# Designing a minibinder against DsbA

The target is disulfide bond formation protein DsbA from Alphaproteobacteria, possibly a single domain of it. DsbA proteins introduce disulfide bonds into other proteins as they fold. The binding site is mostly helical, with hydrophobic side chains lying among charged ones.

Target sequence: MIEYSSLTCPHCRQFHTEILPKIKKNYIDTGKVKLIYRDFPFDQLGLLATVMARCAPLKRYFGFIDVLFQKQADWSRSQDPFGELSRIGKLGGLNPSDFDACLKNQELIDGLVEKRLEGQKKFDVNATPTFIIDGDHKIVGSQPYEEFEKVFSQKAK

Starting binder, 85 residues: DDDDLEELFPIDEIEREYRRLTSGLRRKVRLFFLRVRMTILEYKYKERDDDDDDERRREIRRRAREARRSFRELMREIREWRRRQ

Here is the predicted structure of the unmutated complex.
């Protein structure tokens, strides 16, 4: 299953905190489903948060994604969202000077935006979260767990 | 050609003063640069797509208007900072 997701999207947070744990237990950890997470930054703050997570070594990336969703309201609604992201990065081992250097890496930034635009065109993604299952089934939004289970059960057969 | 959108946002002046800005203003400048780059790439993808995707074109125009508004607000703050120097 491919997930197109934005770190500033409340429905993406809901999926990751409330629905994904059930899918992980029953389908991902059991080897029945592979989750492929695709960055889909559609605003500057979402792009900033994505750069922070991608600036870290690959092994830390999903750890940062989890924390950023868990604390989404805290950093995204802050009077200083950049400062909150920098603090989260620092606690996760990304010092502010490394984060600053990453923001000057135009190839990284362009790649993230271009991958979003390519995914948007390829699968007609117009909202987040959007899920592509086996390349041909699309789920739009943070649907109830049962909607994912229906699709996974069909594809298993 | 591909850099035409950068002429709409004369960011050279901001970059020349960047190191002298307060940390708060530098952060706003970085957020603005991200918005500008997203807008440029969205325009490039629009030009490569000659389909009837009017909804995507409207979204790109909306993002361009937001970038222009953000630039005006940022320049206002930088000019106010200059007056205090």

The binder rests mainly on its third helix, which runs from the target's Asp80 and Phe82, past Leu47 and Leu48, to Arg116 and Leu117. All structures and effects on binding here are computed estimates, and none has been measured. Each variant mutates the current lead, the best binder so far, and is compared with it.

## Isoleucine 11 to leucine and glutamate 42 to leucine

With isoleucine 11 and glutamate 42 both changed to leucine, the complex is likely much looser. Binder Ile11, in helix 2, has no stable target contact, while Glu42, in helix 3, forms a salt bridge with target Arg116 and packs against Leu117. The variant has no reliable docked structure. Losing the salt bridge is a plausible cause, although the two mutations cannot be separated.

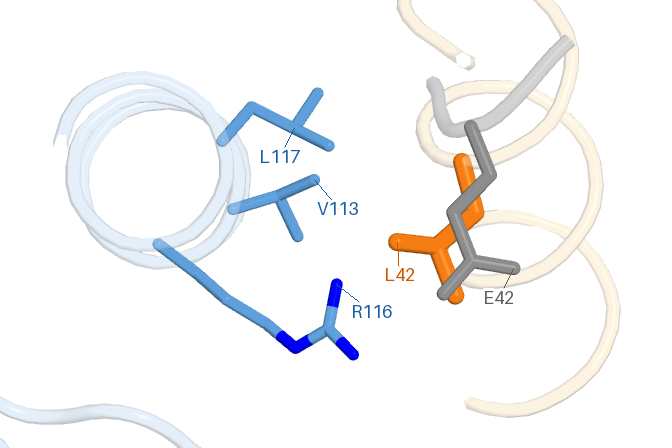
Glutamate 42 to leucine near target Val113, Arg116 and Leu117, with the old side chain gray, the new one orange and target residues blue. In every panel, a dashed line is a polar contact in that particular model; the text counts only contacts that most of the models share.

## Tyrosine 45 to isoleucine

The predicted effect of tyrosine 45 to isoleucine on binding is strongly negative. Binder Tyr45, late in helix 3, lies against target Leu117 and Glu118. With isoleucine, the binder cannot be placed confidently, suggesting that a shorter, branched side chain is a poor substitute for the flat ring.

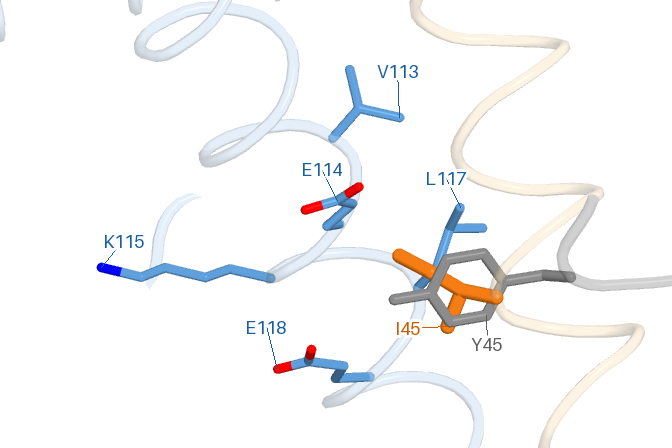
Tyrosine 45 to isoleucine, overlaid on the earlier pose, near target Val113, Glu114, Leu117 and Glu118.

## Arginine 19 to glutamate

With arginine 19 changed to glutamate, engagement with the target likely strengthens. Binder Arg19, in helix 2, has no lasting contact, whereas Glu19 grazes target Lys104. Tyr45 meanwhile leaves target Glu118. The new contact is marginal, but a negative charge may suit the nearby lysine better than a positive one. This variant becomes the lead.

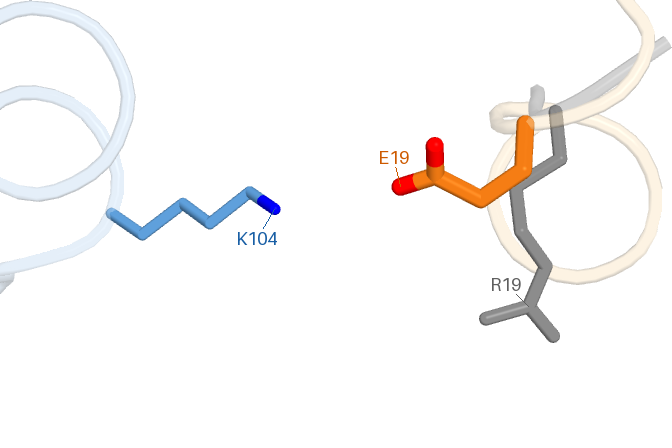
Arginine 19 to glutamate, with target Lys104.

## Tyrosine 45 to arginine

Relative to the current lead, tyrosine 45 to arginine is predicted to strongly disfavor complex formation. The binder's tyrosine now rests on target Leu117 and Lys121, and arginine yields no dependable pose. It removes the ring and may also bring a positive charge too near the lysine.

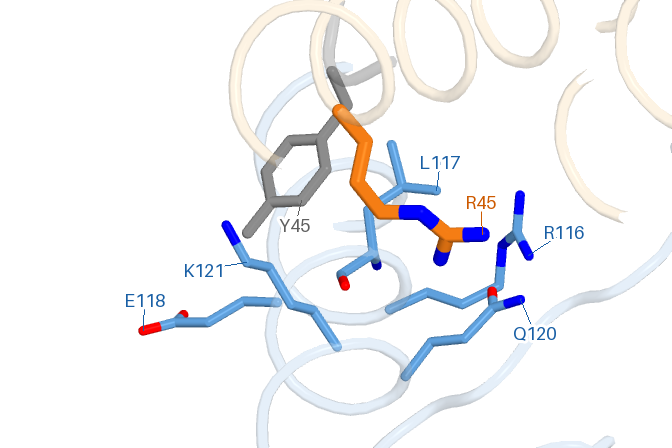
Tyrosine 45 to arginine, overlaid on the earlier pose, near target Leu117, Glu118 and Lys121.

## Glutamate 42 to glutamine

Glutamate 42 to glutamine is predicted to be very unfavorable for binding. The binder's glutamate pairs with target Arg116 and touches Leu117, but the glutamine variant finds no convincing position. Glutamine is nearly the same shape and neutral, so the charge appears to matter.

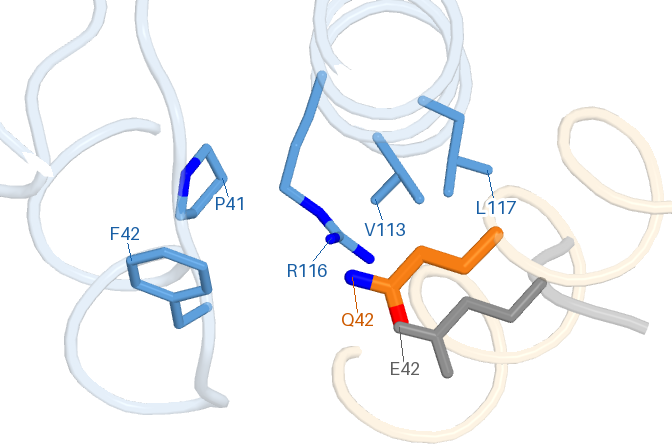
Glutamate 42 to glutamine, overlaid on the earlier pose, near target Val113, Arg116 and Leu117.

## Glutamate 42 to isoleucine

Carrying glutamate 42 to isoleucine, the binder is expected to bind much less readily. Its placement becomes uncertain. Isoleucine could in principle pack against target Leu117 as glutamate does, but it offers Arg116 no partner.

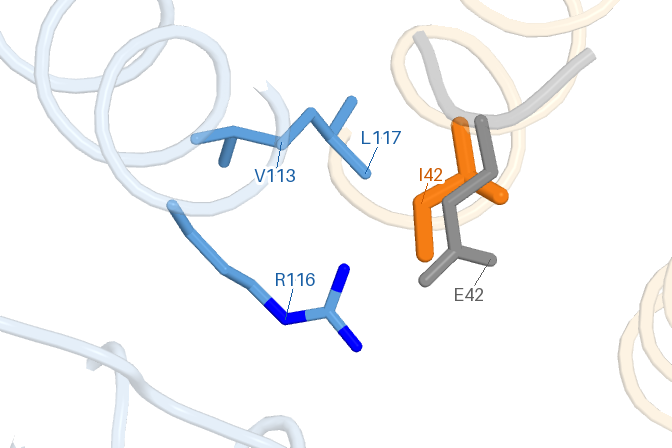
Glutamate 42 to isoleucine, with target Val113, Arg116 and Leu117.

## Tyrosine 45 to lysine

The complex bearing tyrosine 45 to lysine is likely far looser than the lead's. No reliable pose replaces the one with the ring against target Leu117 and Lys121. Like arginine, lysine is flexible and positive, probably a poor match for this patch.

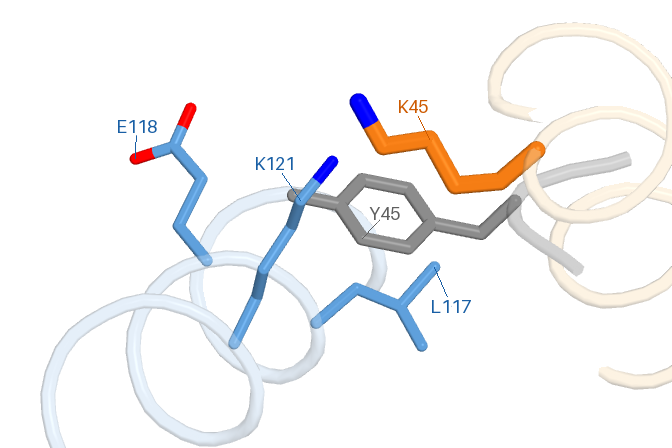
Tyrosine 45 to lysine, with target Leu117, Glu118 and Lys121.

## Leucine 41 to valine and glutamate 42 to glycine

The computed effect of leucine 41 to valine with glutamate 42 to glycine is strongly negative. Binder Leu41 packs against target Asp110, Val113 and Glu114, next to the Glu42 salt bridge. The variant does not dock confidently. Valine shortens one side chain, while glycine removes the other and tends to destabilize helices, so either could be responsible.

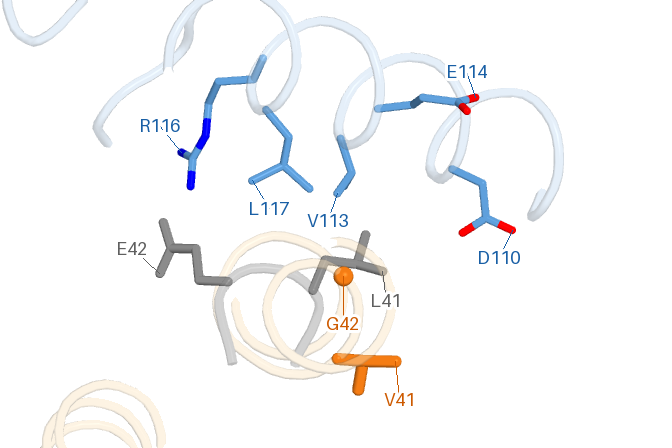
Leucine 41 to valine and glutamate 42 to glycine, with target Asp110, Val113, Glu114, Arg116 and Leu117.

## Tyrosine 45 to tryptophan

With tyrosine 45 changed to tryptophan, engagement likely weakens. The larger ring contacts target Gln120 in place of Leu117 and Lys121. Other contacts shift too: binder Leu31 loses target Leu48, and binder Leu41 gains target Arg116. An aromatic side chain seems to preserve docking, but tryptophan may be too bulky to sit where tyrosine does.

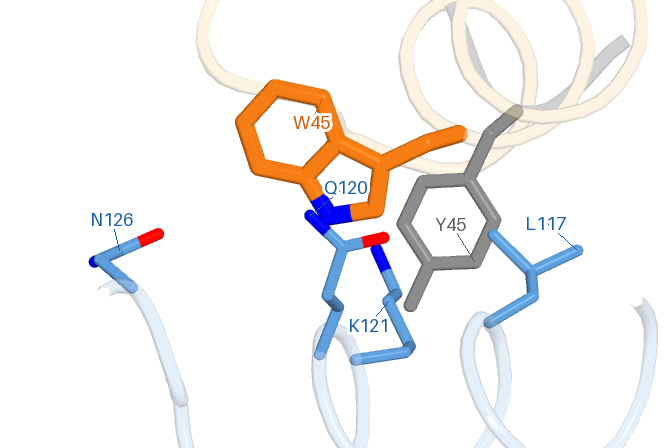
Tyrosine 45 to tryptophan, with the old binder overlaid on the new pose, near target Leu117, Gln120, Lys121 and Asn126.

## Glutamate 73 to arginine

Glutamate 73 to arginine is predicted to leave complex formation about the same. Neither side chain holds a target contact from this helix 4 position, which probably explains why the charge reversal is tolerated. Binder Arg30 trades target Lys104 for a hydrogen bond to the Leu103 backbone, and binder Glu42 slips off target Leu117. The lead is unchanged.

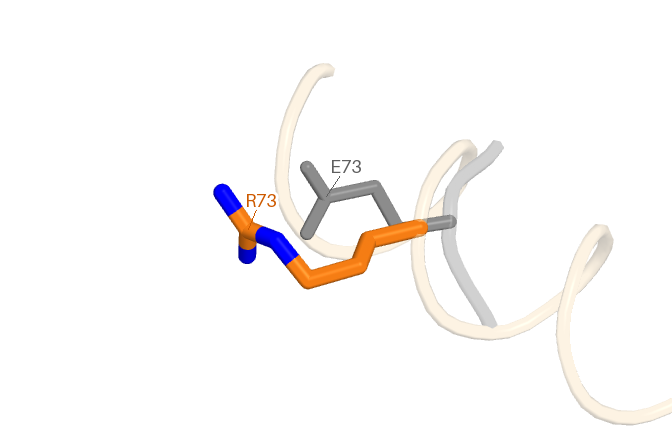
Glutamate 73 to arginine, with no target residue close enough to draw.

## Arginine 30 to methionine

Arginine 30 to methionine is unfavorable for predicted binding. Binder Arg30 packs against target Phe82 and Lys104, despite sharing the lysine's charge. Methionine removes that repulsion and touches Phe82 and Leu103. However, binder Leu31 loses target Leu48, and binder Arg35 and Arg63 lose hydrogen bonds to target Gln44 and the Phe42 backbone. These wider losses may outweigh any local benefit.

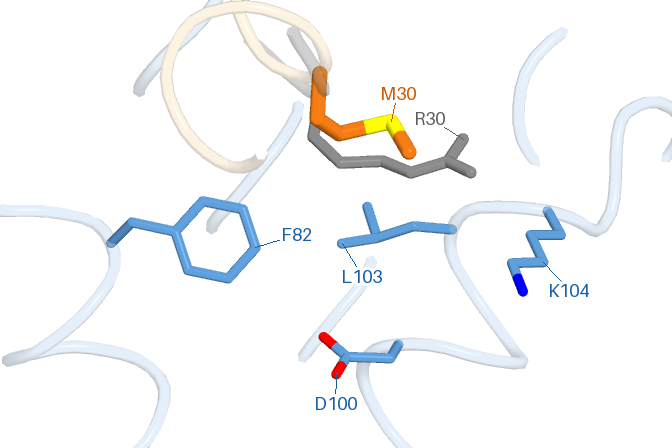
Arginine 30 to methionine, with target Phe82, Asp100, Leu103 and Lys104.

## Arginine 27 to histidine

With arginine 27 changed to histidine, the binder is expected to bind more readily. Binder Arg27, early in helix 3, forms a salt bridge with target Asp80 and packs against Phe82. Histidine hydrogen bonds to Asp80 and lies against both residues. Binder Leu31 also gains target Leu45, and Met38 gains target Gln44, while Arg30 stops packing on target Lys104. The compact ring may let the helix seat more closely. This variant becomes the lead.

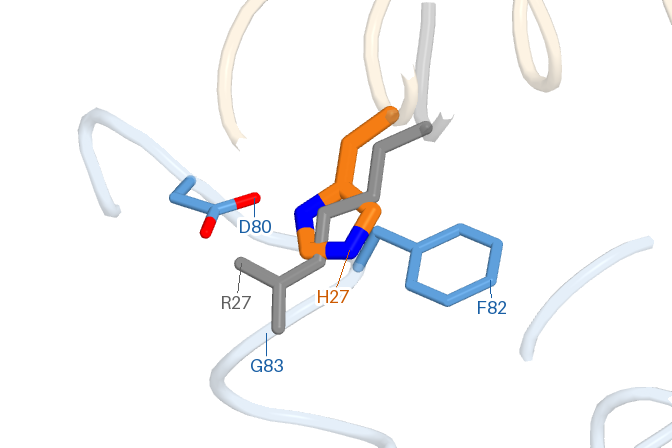
Arginine 27 to histidine, with target Asp80, Phe82 and Gly83.

## Leucine 41 to phenylalanine

The complex bearing leucine 41 to phenylalanine is likely much looser. The binder's leucine fits against target Asp110 and Val113, whereas phenylalanine leaves no trustworthy pose. The space is probably too tight for a rigid ring.

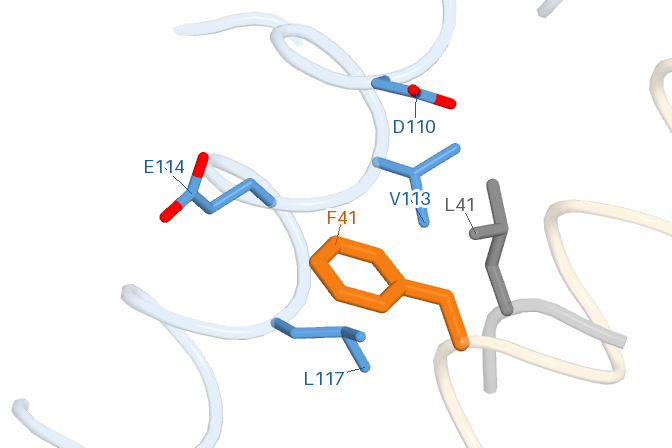
Leucine 41 to phenylalanine, with target Asp110, Val113, Glu114 and Leu117.

## Arginine 35 to glutamine and arginine 57 to leucine

The predicted effect of arginine 35 to glutamine with arginine 57 to leucine is positive. Binder Gln35 packs against target Gln44, as the arginine does, and position 57 in helix 4 has no stable target contact either way. Binder Arg37 loses its packing on target Gln106. The contacts do not explain the gain, and neither mutation can be credited alone. Both are carried forward.

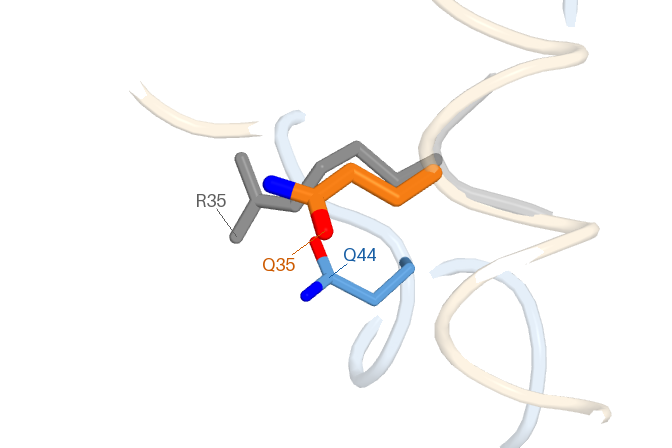
Arginine 35 to glutamine, with target Gln44.

## Serine 70 to aspartate

With serine 70 changed to aspartate, engagement likely fades. Neither residue makes a lasting target contact from helix 4, and binder Arg37 regains target Gln106, so the contacts offer no explanation. Aspartate is often unfavorable within a helix, which may contribute.

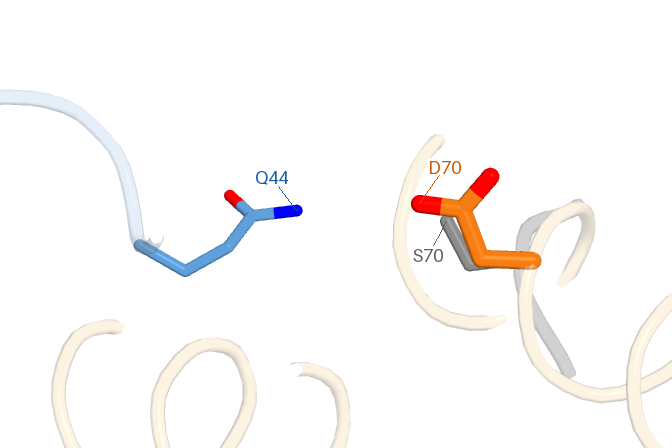
Serine 70 to aspartate, with target Gln44.

## Glutamate 42 to glutamine and serine 70 to aspartate

Relative to the current lead, glutamate 42 to glutamine with serine 70 to aspartate is predicted to disfavor complex formation. Binder Gln42 keeps target Leu117 but loses the Arg116 salt bridge, and Asp70 only brushes target Gln44. Binder Glu59 now pairs with Arg116, which may be why this variant stays docked when the earlier glutamine variant does not. Aspartate 70 is unfavorable alone, so glutamine's share of the loss is unclear.

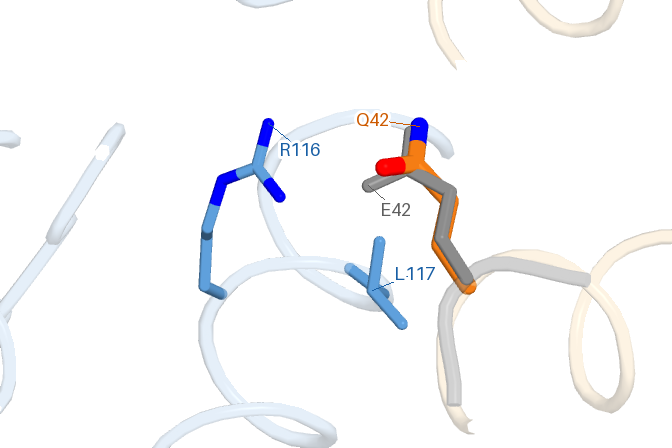
Glutamate 42 to glutamine, with target Arg116 and Leu117.

## The final design

The best design combines arginine 19 to glutamate, arginine 27 to histidine, arginine 35 to glutamine and arginine 57 to leucine. It is predicted to bind far better than the starting binder, with a confidently modelled interface.

Final sequence: DDDDLEELFPIDEIEREYERLTSGLRHKVRLFFLQVRMTILEYKYKERDDDDDDERLREIRRRAREARRSFRELMREIREWRRRQ

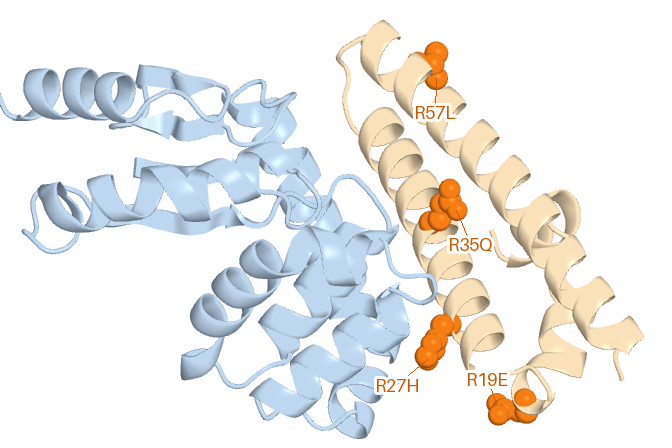
The final complex, with the target pale blue, the binder pale orange and side chains that differ from the start as orange spheres.

## What the target wants from a binder

The predictions favor a helix with a hydrophobic middle and matched polar groups along it. Binder Leu31, Leu34 and Met38 cover target Leu45, Leu47, Leu48 and Ile109. Binder Arg30, Arg37 and Asp49 pair with target Asp100, Asp110 and Lys121, respectively, and Arg63 hydrogen bonds to the target's Phe42 backbone. Of these binder positions only 30 is varied, and there arginine is preferred to methionine.

The most sensitive binder positions tested are 41, 42 and 45. The predictions favor leucine at 41 against target Val113, glutamate at 42 opposite Arg116, and tyrosine at 45 on Leu117. They also favor histidine at 27 beside target Asp80 and Phe82, glutamate at 19 near Lys104, and Gln35 with Leu57 as a pair. They argue against phenylalanine at 41, uncharged residues at 42, branched, positive or oversized replacements at 45, and aspartate at 70.